# Walking a nanobody across a helical surface, one variant at a time

The target is a DUF721 domain-containing protein from bacteria, and the binder is a nanobody, a single antibody domain that reaches its target mainly through three loops, CDR1, CDR2 and CDR3. No measured affinities lie behind anything said here about binding; the structures and the outcomes alike are computed predictions. Numbering runs sequentially along each chain, so it does not follow the standard antibody schemes.

Target sequence: MKRKKFSIKPSQIPDIKTVLNETLKGSSLRLLLNKGVIINLFNEIINSLNPIFNSTVKVEDLNLKTKIIVVNVKNSTVKNEIFMYRSYIMNMINEKAGKKVINKIIFK

Starting nanobody: QVQLVESGGGLVQVGGSLRLSCVVSGSSFSGAIIGWYRQAPGKRREMVADILPNGGTNYAGSVKGRFTISRDNAKKTSYLQMNNVKPEDTGVYYCRLYSSGDYWGQGTQVTVSS

Predicted structure:
């Protein structure tokens, strides 16, 4: 657990786990954890922009290799508004992650 | 045409205070997000603070409690009040505007001396 970048922490069993890796078994599962962190960052950031976004904007897909996040927005007024913040959202996700994990947001 | 002009940089002693300003022209200001970033020589540019249209603020952990970001929508200006400055605060400070586009100012140098 040592140290995902920008890792969370509730204190993680820190020391001490078997390590071979800290992570879980297989790379699929690590990818799932990484997706979850990025999706959580997205949701936190849009909540700080406008709490109403949380009920209207949903992450539909995230591809860590292409660095594309796809979001569904049920309301066209909200879609236009959040689109204006797309650069901020991407920049904040990447800043908090400590590396470039997203380079495009697709709004459906 | 959008312009961001930073000012207020200069030399300041460790433990001192300095206030930076960023005046925005050519863009709607009240609905925009304003960010302050800094870059020390040889390091990557890093976020220092931002302020949302609703007044909500975010700070890098390294400056929290010492710096305060604010905005005056009538003057289309953001301020960064830097208190209790440290040597590691030395760098070029940039204003960033997130609106329909993503814009940067030219930067203002802050040098903290002991």
């Amino acid at each position: 657990m040592k140290r995902k970048k920008f890792s969370i922490k509730p204190s993680q069993i820190p020391d001490i786990k078997t390590v071979l890796n800290e992570t879980l078994k297989g790379s699929s599962l690590r990818l799932l954890l990484n997706k979850g962190v990025i999706i959580n960052l997205f949701n936190e950031i849009i909540n700080s922009l406008n709490p109403i976004f949380n009920s209207t904007v949903k992450v539909e897909d995230l591809n860590l290799k292409t660095k594309i996040i796809v979001v569904n927005v049920k309301n066209s007024t909200v879609k236009n508004e959040i689109f204006m913040y797309r650069s901020y959202i991407m920049n904040m996700i990447n800043e908090k992650a400590g590396k470039k994990v997203i380079n495009k947001i697709i709004f459906k | 045409q959008v312009q961001l002009v930073e000012s207020g940089g200069g030399l300041v002693q460790v433990g001192g205070s300095l206030r930076l300003s960023c005046v925005v022209s050519g863009s709607s200001f009240s609905g925009a997000i304003i960010g302050w970033y800094r870059q020390a020589p040889g390091k990557r540019r890093e976020m220092v603070a931002d302020i949302l249209p609703n007044g909500g603020t975010n700070y890098a952990g390294s400056v929290k409690g010492r710096f305060t970001i604010s905005r005056d929508n009538a003057k289309k200006t953001s301020y960064l009040q830097m208190n209790n400055v440290k040597p590691e605060d030395t760098g070029v400070y940039y204003c960033r505007l997130y609106s329909s586009g993503d814009y940067w100012g030219q930067g203002t140098q802050v040098t903290v001396s002991s």

In its modelled pose, the starting design sat on helical parts of the target, with the target's Tyr88 at the center of the contact. From CDR1, the binder's Ile33 packed against the target's Tyr85 and Tyr88. From CDR2, Asp50 hydrogen-bonded to Tyr88 and lay against it, while Leu52 rested on Leu49 and Tyr88. From CDR3, Tyr98 covered Ser87 and Tyr88, and Asp102 hydrogen-bonded to Ser87. Each variant below was built on the working design, meaning the best one so far, and was compared with it.

## 1. Arginine in place of Gly31

Gly31 sits in CDR1 of the binder. Having no side chain, it made only slight contact with the target's Tyr85. Relative to the starting design, the swap was predicted to make the nanobody a better binder of the target, so Arg31 was carried forward. In the model, the new side chain lay along the target's Met84, and the residue's backbone hydrogen-bonded to Tyr85. The gain probably came from the added reach of a long side chain where there had been none.

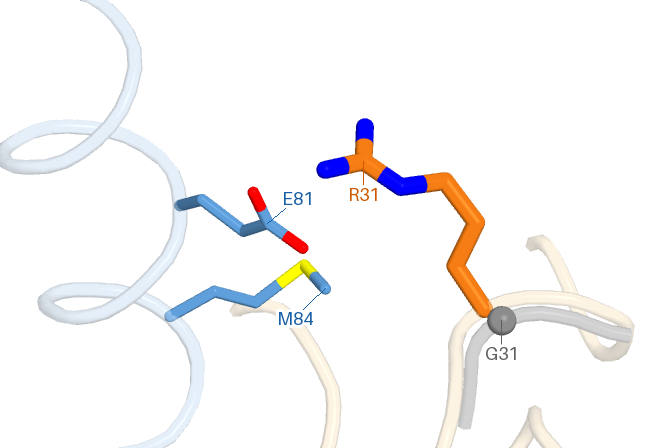
Close-up of arginine (orange) in place of Gly31 (gray) on the binder, with the target's Glu81 and Met84 in blue. The close-ups each come from a single predicted structure, whose polar contacts are dashed; only those that persist from model to model count as bonds in the text.

## 2. Tryptophan in place of Tyr98

In the working design, the binder's Tyr98, in CDR3, packed against the target's Ser87 and Tyr88 and hydrogen-bonded to Asn91. For the tryptophan swap, predicted binding to the target was steady, and the working design kept its tyrosine. Trp98 still covered Ser87 and Tyr88 but lost the bond to Asn91, which the binder's Tyr37 and Arg96 now contacted instead. A large aromatic ring seems to suit this spot, whichever of the two supplies it.

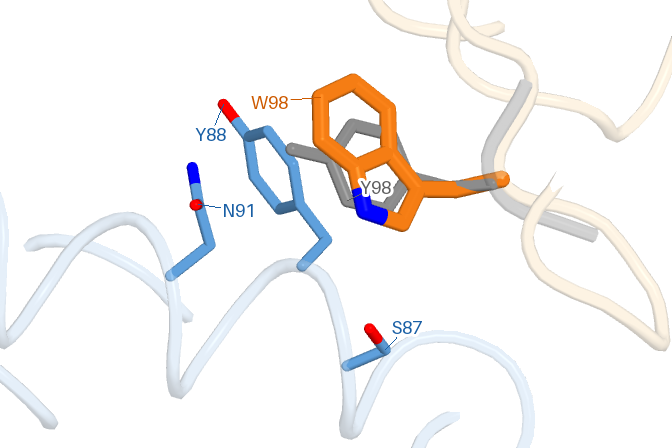
Close-up of tryptophan in place of the binder's Tyr98, with the target's Ser87, Tyr88 and Asn91.

## 3. Asparagine in place of Asp50, arginine in place of Asn54, tyrosine in place of Arg96 and aspartate in place of Tyr98

This variant changed two CDR2 and two CDR3 positions. Asp50 hydrogen-bonded to the target's Tyr88, and Tyr98 made the contacts just described; Asn54 and Arg96 only grazed the target. The deal with this variant was that it was predicted to bind the target much worse, and it was set aside. Asn50 and Arg54 made only light contact, Tyr96 made none that lasted, and Asp98 kept just a hydrogen bond to the backbone of Tyr88. Losing the aromatic ring at 98 may have contributed, but the four swaps cannot be separated.

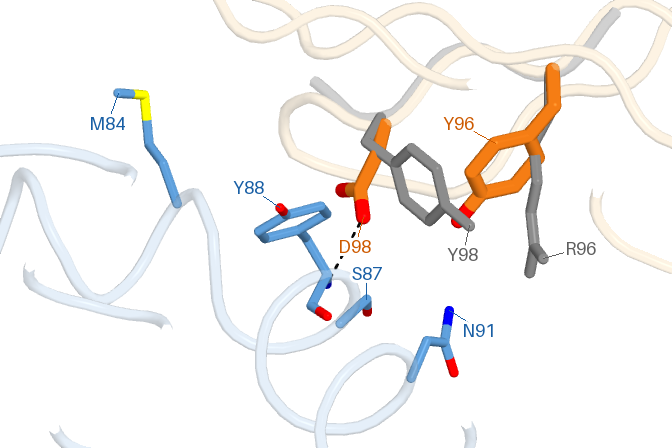
Close-up of aspartate in place of Tyr98 and tyrosine in place of Arg96, with the old binder laid onto the new pose and the target's Met84, Ser87, Tyr88 and Asn91 shown.

## 4. Glycine in place of Asp50

Here Asp50 was changed alone. In the working design its side chain hydrogen-bonded to the target's Tyr88 and packed against it. Predicted binding by the glycine variant trailed that of the working design by a wide margin, so Asp50 stayed. Gly50 kept no steady contact with the target. The likely reason is simple: glycine has no side chain with which to replace the polar contact to Tyr88.

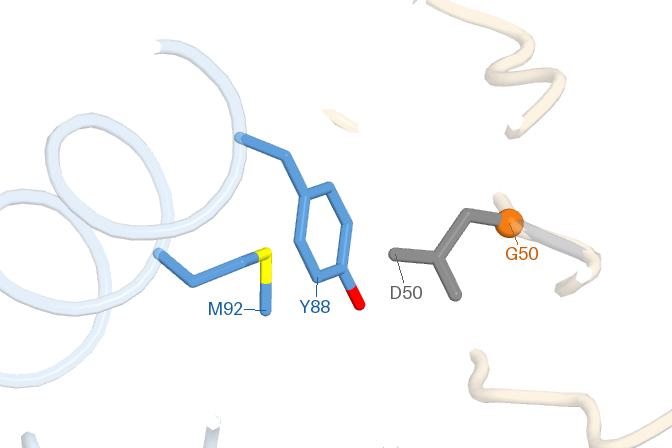
Close-up of glycine in place of the binder's Asp50, with the target's Tyr88 and Met92.

## 5. Histidine in place of Tyr98

This variant returned to Tyr98, which packed on the target's Ser87 and Tyr88 and hydrogen-bonded to Asn91. Summed up in a word, the predicted effect of histidine was worse, and by a large margin; Tyr98 was kept. His98 still packed on Tyr88 and hydrogen-bonded to Ser87 and to the backbone of Tyr88, but the link to Asn91 was gone, and the binder's Leu52 no longer packed on Tyr88. Histidine's ring is smaller and more polar than tyrosine's, which may make it a weaker cover for this surface.

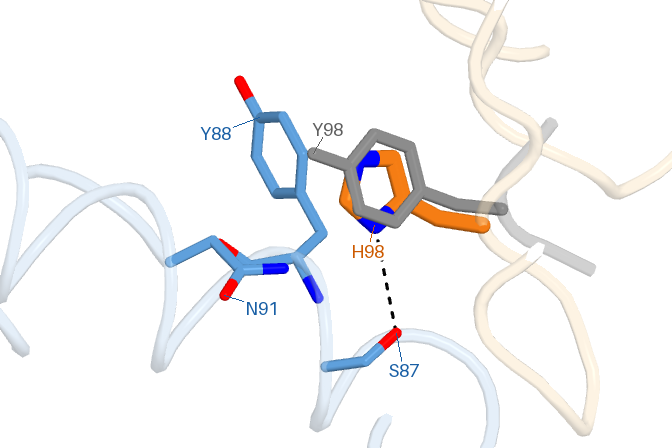
Close-up of histidine in place of the binder's Tyr98, with the target's Ser87, Tyr88 and Asn91.

## 6. Leucine in place of Ile33

Ile33, in CDR1, packed against the target's Tyr85 and Tyr88. Relative to the working design, the leucine swap was predicted to make the nanobody a much poorer binder, and Ile33 was retained. Leu33 touched the same two tyrosines, yet Arg31 lost its backbone hydrogen bond to Tyr85 and Leu52 lost its packing on Tyr88. Both residues are greasy and equal in size, so shape is the likelier issue: isoleucine branches next to the backbone, and leucine one carbon further out.

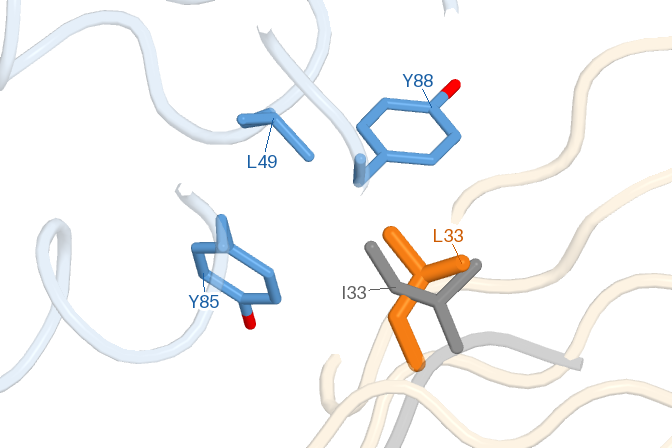
Close-up of leucine in place of the binder's Ile33, with the target's Leu49, Tyr85 and Tyr88.

## 7. Tyrosine in place of Ile33, Asp50 and Asn58, and phenylalanine in place of Tyr98

Ile33 packed on the target's Tyr85 and Tyr88, Asp50 and Asn58 both hydrogen-bonded to Tyr88, and Tyr98 spanned Ser87, Tyr88 and Asn91. For this set of swaps, predicted binding to the target was far lower, and none was carried forward. The model gave no dependable placement for the variant, so its new contacts cannot be read. Three bulky rings arriving together may have crowded the interface, but the result does not say which swap did the harm.

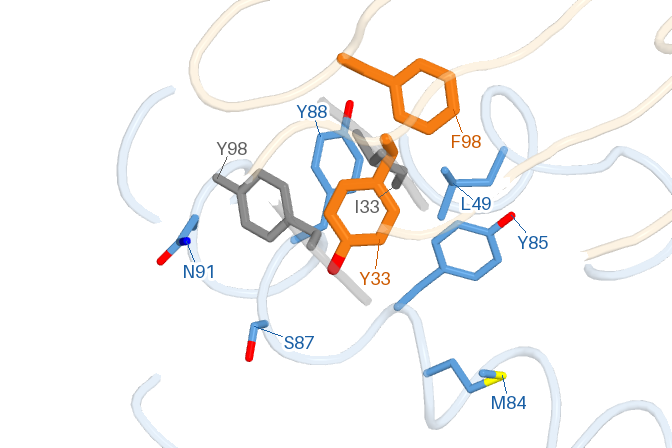
Close-up of tyrosine in place of Ile33 and phenylalanine in place of Tyr98, with the target's Leu49, Met84, Tyr85, Ser87, Tyr88 and Asn91.

## 8. Valine in place of Arg31, tyrosine in place of Asp50, histidine in place of Arg96 and glutamine in place of Ser100

Arg31 lay on the target's Met84, and its backbone hydrogen-bonded to Tyr85. Asp50 held Tyr88, while Arg96 and Ser100, both in CDR3, made only slight contact, Arg96 with Asn91 and Ser100 with Met84 and Arg86. The story of this variant was that it was predicted to bind the target much worse, so the working design stood. Its placement on the target was too uncertain to give contacts. Removing Asp50's charge may have mattered, though the other three swaps are equally open to blame.

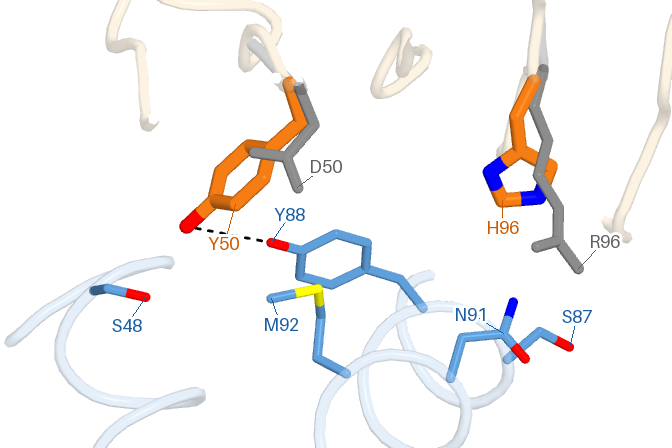
Close-up of tyrosine in place of Asp50 and histidine in place of Arg96, with the target's Ser48, Ser87, Tyr88, Asn91 and Met92.

## 9. Aspartate in place of Leu52

Leu52, in CDR2, packed its greasy side chain on the target's Leu49 and Tyr88. Predicted binding by the aspartate variant trailed that of the working design, and Leu52 was kept. Asp52 only brushed Ser48 and Leu49, although the binder's Tyr37 gained a hydrogen bond to Asn91. A charged side chain is a poor stand-in for a greasy one beside leucine, which probably explains the loss.

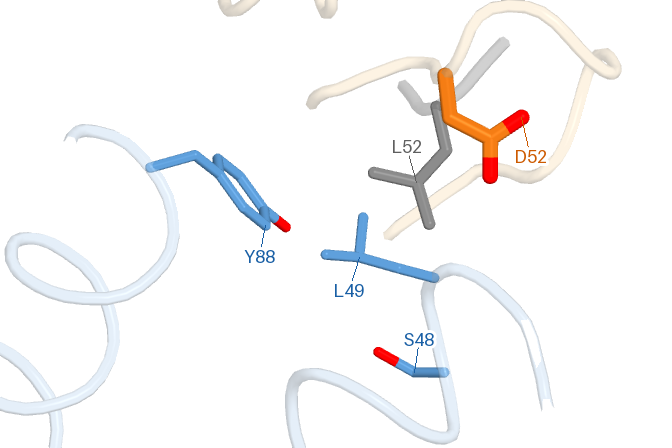
Close-up of aspartate in place of the binder's Leu52, with the target's Ser48, Leu49 and Tyr88.

## 10. Leucine in place of Tyr98

Tyr98 again gave up its place, and with it the packing on the target's Ser87 and Tyr88 and the hydrogen bond to Asn91. In a word, the predicted effect of leucine was worse, and strongly so; the tyrosine stayed. No trustworthy pose emerged, so the new contacts are unknown. Leucine is greasy but has neither an aromatic ring nor a polar group, and that may be what this position missed.

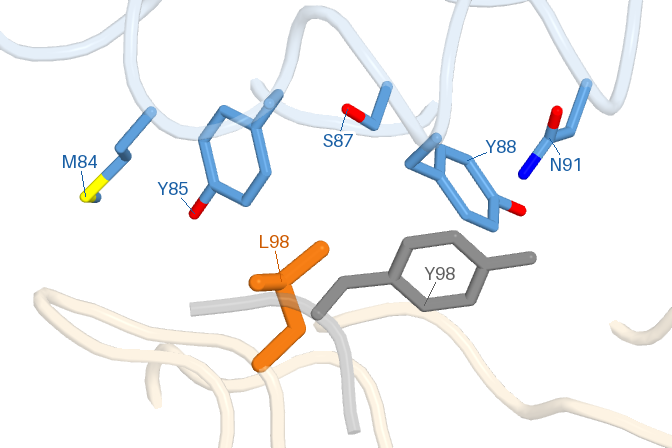
Close-up of leucine in place of the binder's Tyr98, with the target's Met84, Tyr85, Ser87, Tyr88 and Asn91.

## 11. Serine in place of Arg96

Arg96, in CDR3, made only light contact with the target's Asn91. Relative to the working design, the serine swap was predicted to make the nanobody a poorer binder of the target, so Arg96 remained. Ser96 made no steady contact, and the whole pose shifted: the binder's Pro53 came away from Tyr85, and Asp102 from Ser87. The direct contacts of Arg96 are too slight to explain this, so it may act mainly by supporting the pose.

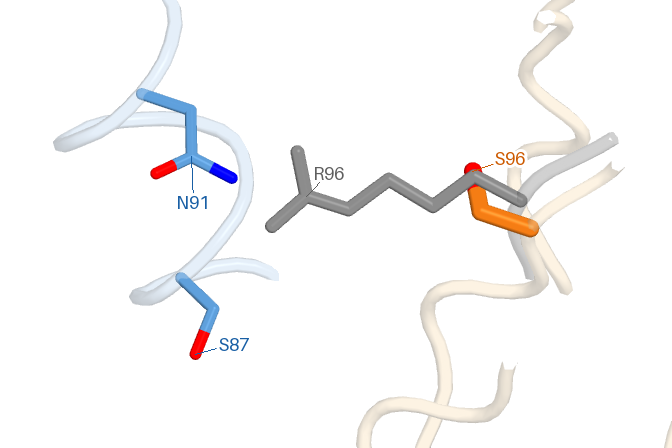
Close-up of serine in place of the binder's Arg96, with the target's Ser87 and Asn91.

## 12. Glutamine in place of Arg31, leucine in place of Ile33 and Asp50, and arginine in place of Tyr98

These swaps replaced four contact residues: Arg31 on the target's Met84 and Tyr85, Ile33 on Tyr85 and Tyr88, Asp50 on Tyr88, and Tyr98 on Ser87, Tyr88 and Asn91. For the combination, predicted binding to the target was far lower, and it was dropped. The modelled pose was not reliable enough to describe new contacts. Leucine at 33 had already done badly by itself, but the share owed to each swap here is unknown.

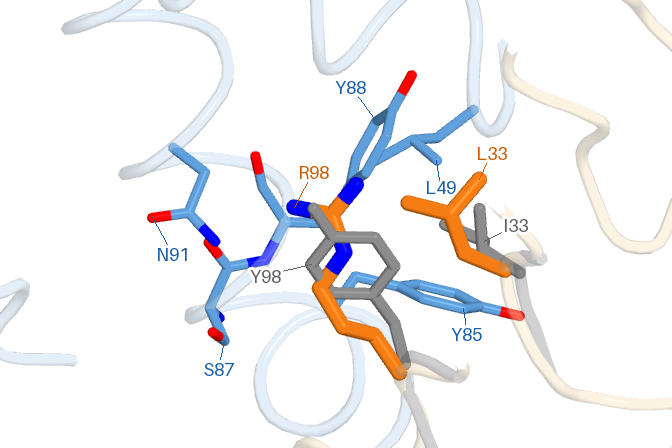
Close-up of arginine in place of Tyr98 and leucine in place of Ile33, with the variant laid onto the earlier design's pose and the target's Leu49, Tyr85, Ser87, Tyr88 and Asn91 shown.

## 13. Aspartate in place of Asn54

Asn54, in CDR2, lightly touched the target's Ser48 and Leu49. The deal with the aspartate variant was that it was predicted to bind the target worse, and Asn54 was kept. Asp54 held no steady contact. The two side chains are nearly the same size, so the added negative charge, with no partner seen on the target, is the likeliest cause.

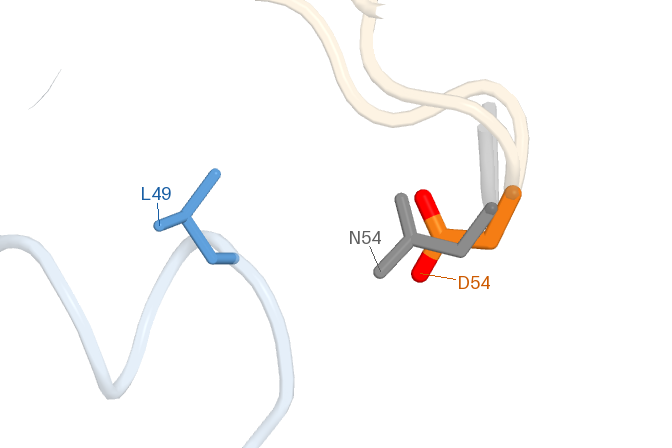
Close-up of aspartate in place of Asn54, with the old binder laid onto the new pose and the target's Leu49 shown.

## 14. Leucine in place of Asp50, arginine in place of Leu52, glutamine in place of Asn54 and alanine in place of Ser100

Asp50 and Leu52 both contacted the target's Tyr88, with Leu52 also on Leu49; Asn54 and Ser100 touched the target only lightly. Predicted binding by this variant trailed that of the working design, which stayed unchanged. Leu50 moved to Met92, and Arg52 packed on Ser48 and Leu49 and hydrogen-bonded to the backbone of Ser48. Gln54 grazed Leu49, and the backbone of Ala100 hydrogen-bonded to Arg86. The new contacts perhaps did not make up for those lost at Tyr88, though no single swap can be blamed.

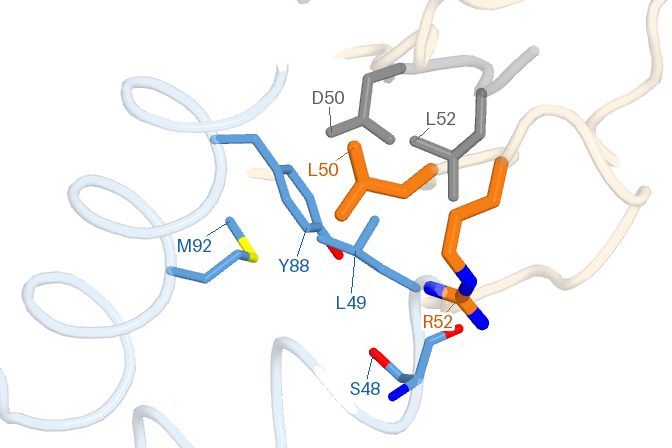
Close-up of arginine in place of Leu52 and leucine in place of Asp50, with the target's Ser48, Leu49, Tyr88 and Met92.

## 15. Glycine in place of Ser100

Ser100, in CDR3, made slight contact with the target's Met84 and Arg86. In a word, the predicted effect of glycine was better, and Gly100 joined the working design. Its backbone hydrogen-bonded to the backbone of Met84 and also to Arg86. With no side chain in the way, the loop could probably come close enough for its backbone to do the work.

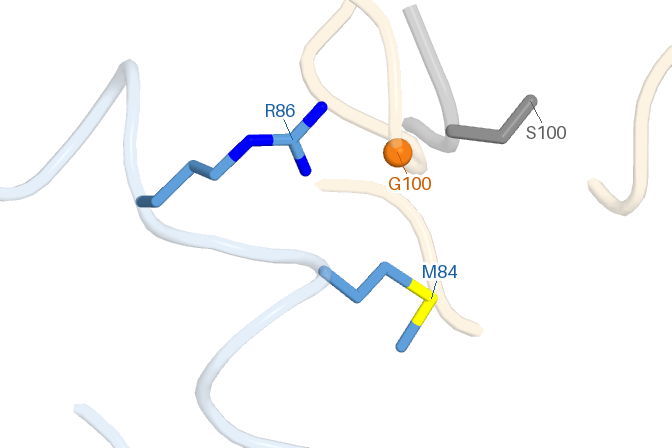
Close-up of glycine in place of the binder's Ser100, with the target's Met84 and Arg86.

## 16. Arginine in place of Ser99

Ser99, next door in CDR3, barely met the target's Met84. Relative to the working design, the arginine swap was predicted to make the nanobody a poorer binder, so Ser99 stayed for the time being. That is surprising, because Arg99 formed a salt bridge with Glu81, packed on Met84 and hydrogen-bonded to Tyr85, and Arg31 also paired with Glu81. Against this, Arg31 left Met84, Pro53 left Tyr85, and Asn54 lost a hydrogen bond to the backbone of Leu49. These losses may have outweighed the gains.

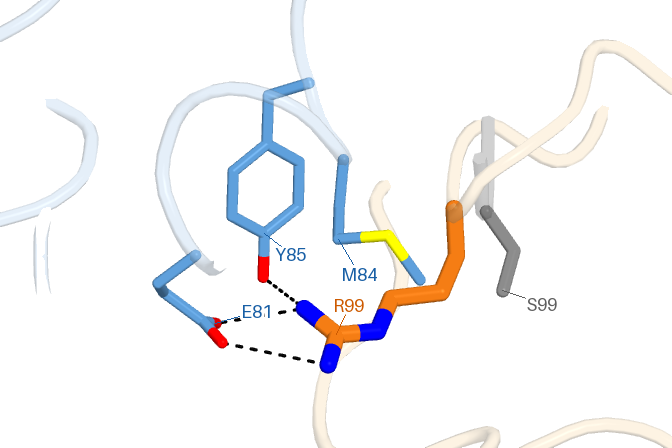
Close-up of arginine in place of the binder's Ser99, with the target's Glu81, Met84 and Tyr85.

## 17. Threonine in place of Ser28, valine in place of Ile33 and Ile34, and arginine in place of Ser99

Three of these swaps fell in CDR1. Ser28 and Ile34 had no steady contact with the target, Ile33 packed on Leu49, Tyr85 and Tyr88, and Ser99 barely touched Met84. For the combination, predicted binding to the target was higher, and all four swaps were carried forward. Arg99 and Arg31 again paired with Glu81, and Val33 kept both tyrosines but not Leu49. Arg99 alone had fared worse, so the CDR1 swaps evidently changed the balance. The contacts do not show how, or which of them mattered.

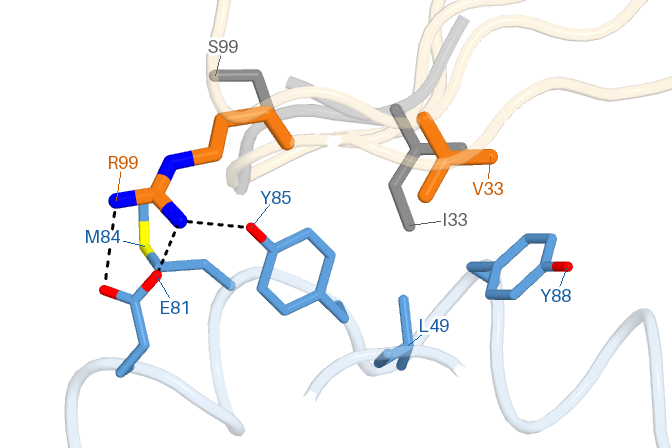
Close-up of valine in place of Ile33 and arginine in place of Ser99, with the target's Leu49, Glu81, Met84, Tyr85 and Tyr88.

## The final design

This last variant was the best of the run, and its predicted binding was far better than that of the starting design.

Final nanobody: QVQLVESGGGLVQVGGSLRLSCVVSGSTFSRAVVGWYRQAPGKRREMVADILPNGGTNYAGSVKGRFTISRDNAKKTSYLQMNNVKPEDTGVYYCRLYRGGDYWGQGTQVTVSS

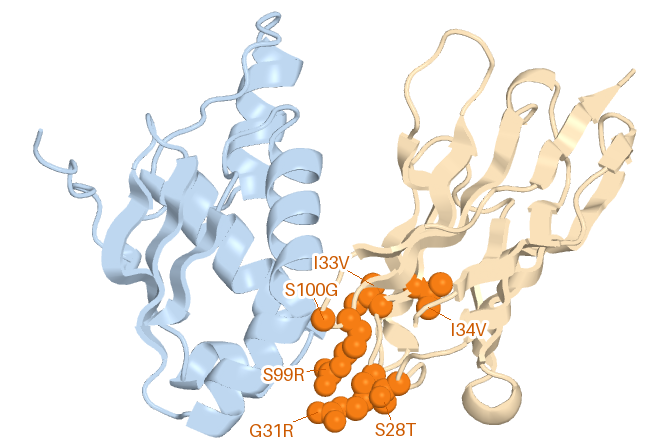
The whole final complex, with the target in pale blue, the binder in pale orange and the side chains that differ from the start as orange spheres.

## What this target wants from a binder

The predictions favor a binder built around the target's Tyr88. Position 98 wants a large aromatic side chain: tyrosine and tryptophan came out level, while histidine and leucine were each far worse alone. Position 50 wants aspartate, whose polar contact with Tyr88 glycine could not replace; its other substitutes were tried only in groups, all of which did worse.

Position 33 favors a greasy side chain that branches next to the backbone. Isoleucine served well and valine was part of the best design, whereas leucine was much worse. Position 52 favors leucine over the charged aspartate.

Around the target's Glu81 and Met84, arginine at 31 helped by itself. Arginine at 99 should be treated with more care, since it paired with Glu81 both times but paid off only alongside the CDR1 swaps. Glycine at 100 suits a spot where the binder's backbone makes the contacts.

Finally, light contact does not make a residue disposable. Aspartate at 54 and serine at 96 both lowered predicted binding, so Asn54 and Arg96 are best left alone. The main things to avoid are a negative charge at 52 or 54, the loss of the aromatic ring at 98, and the loss of aspartate at 50.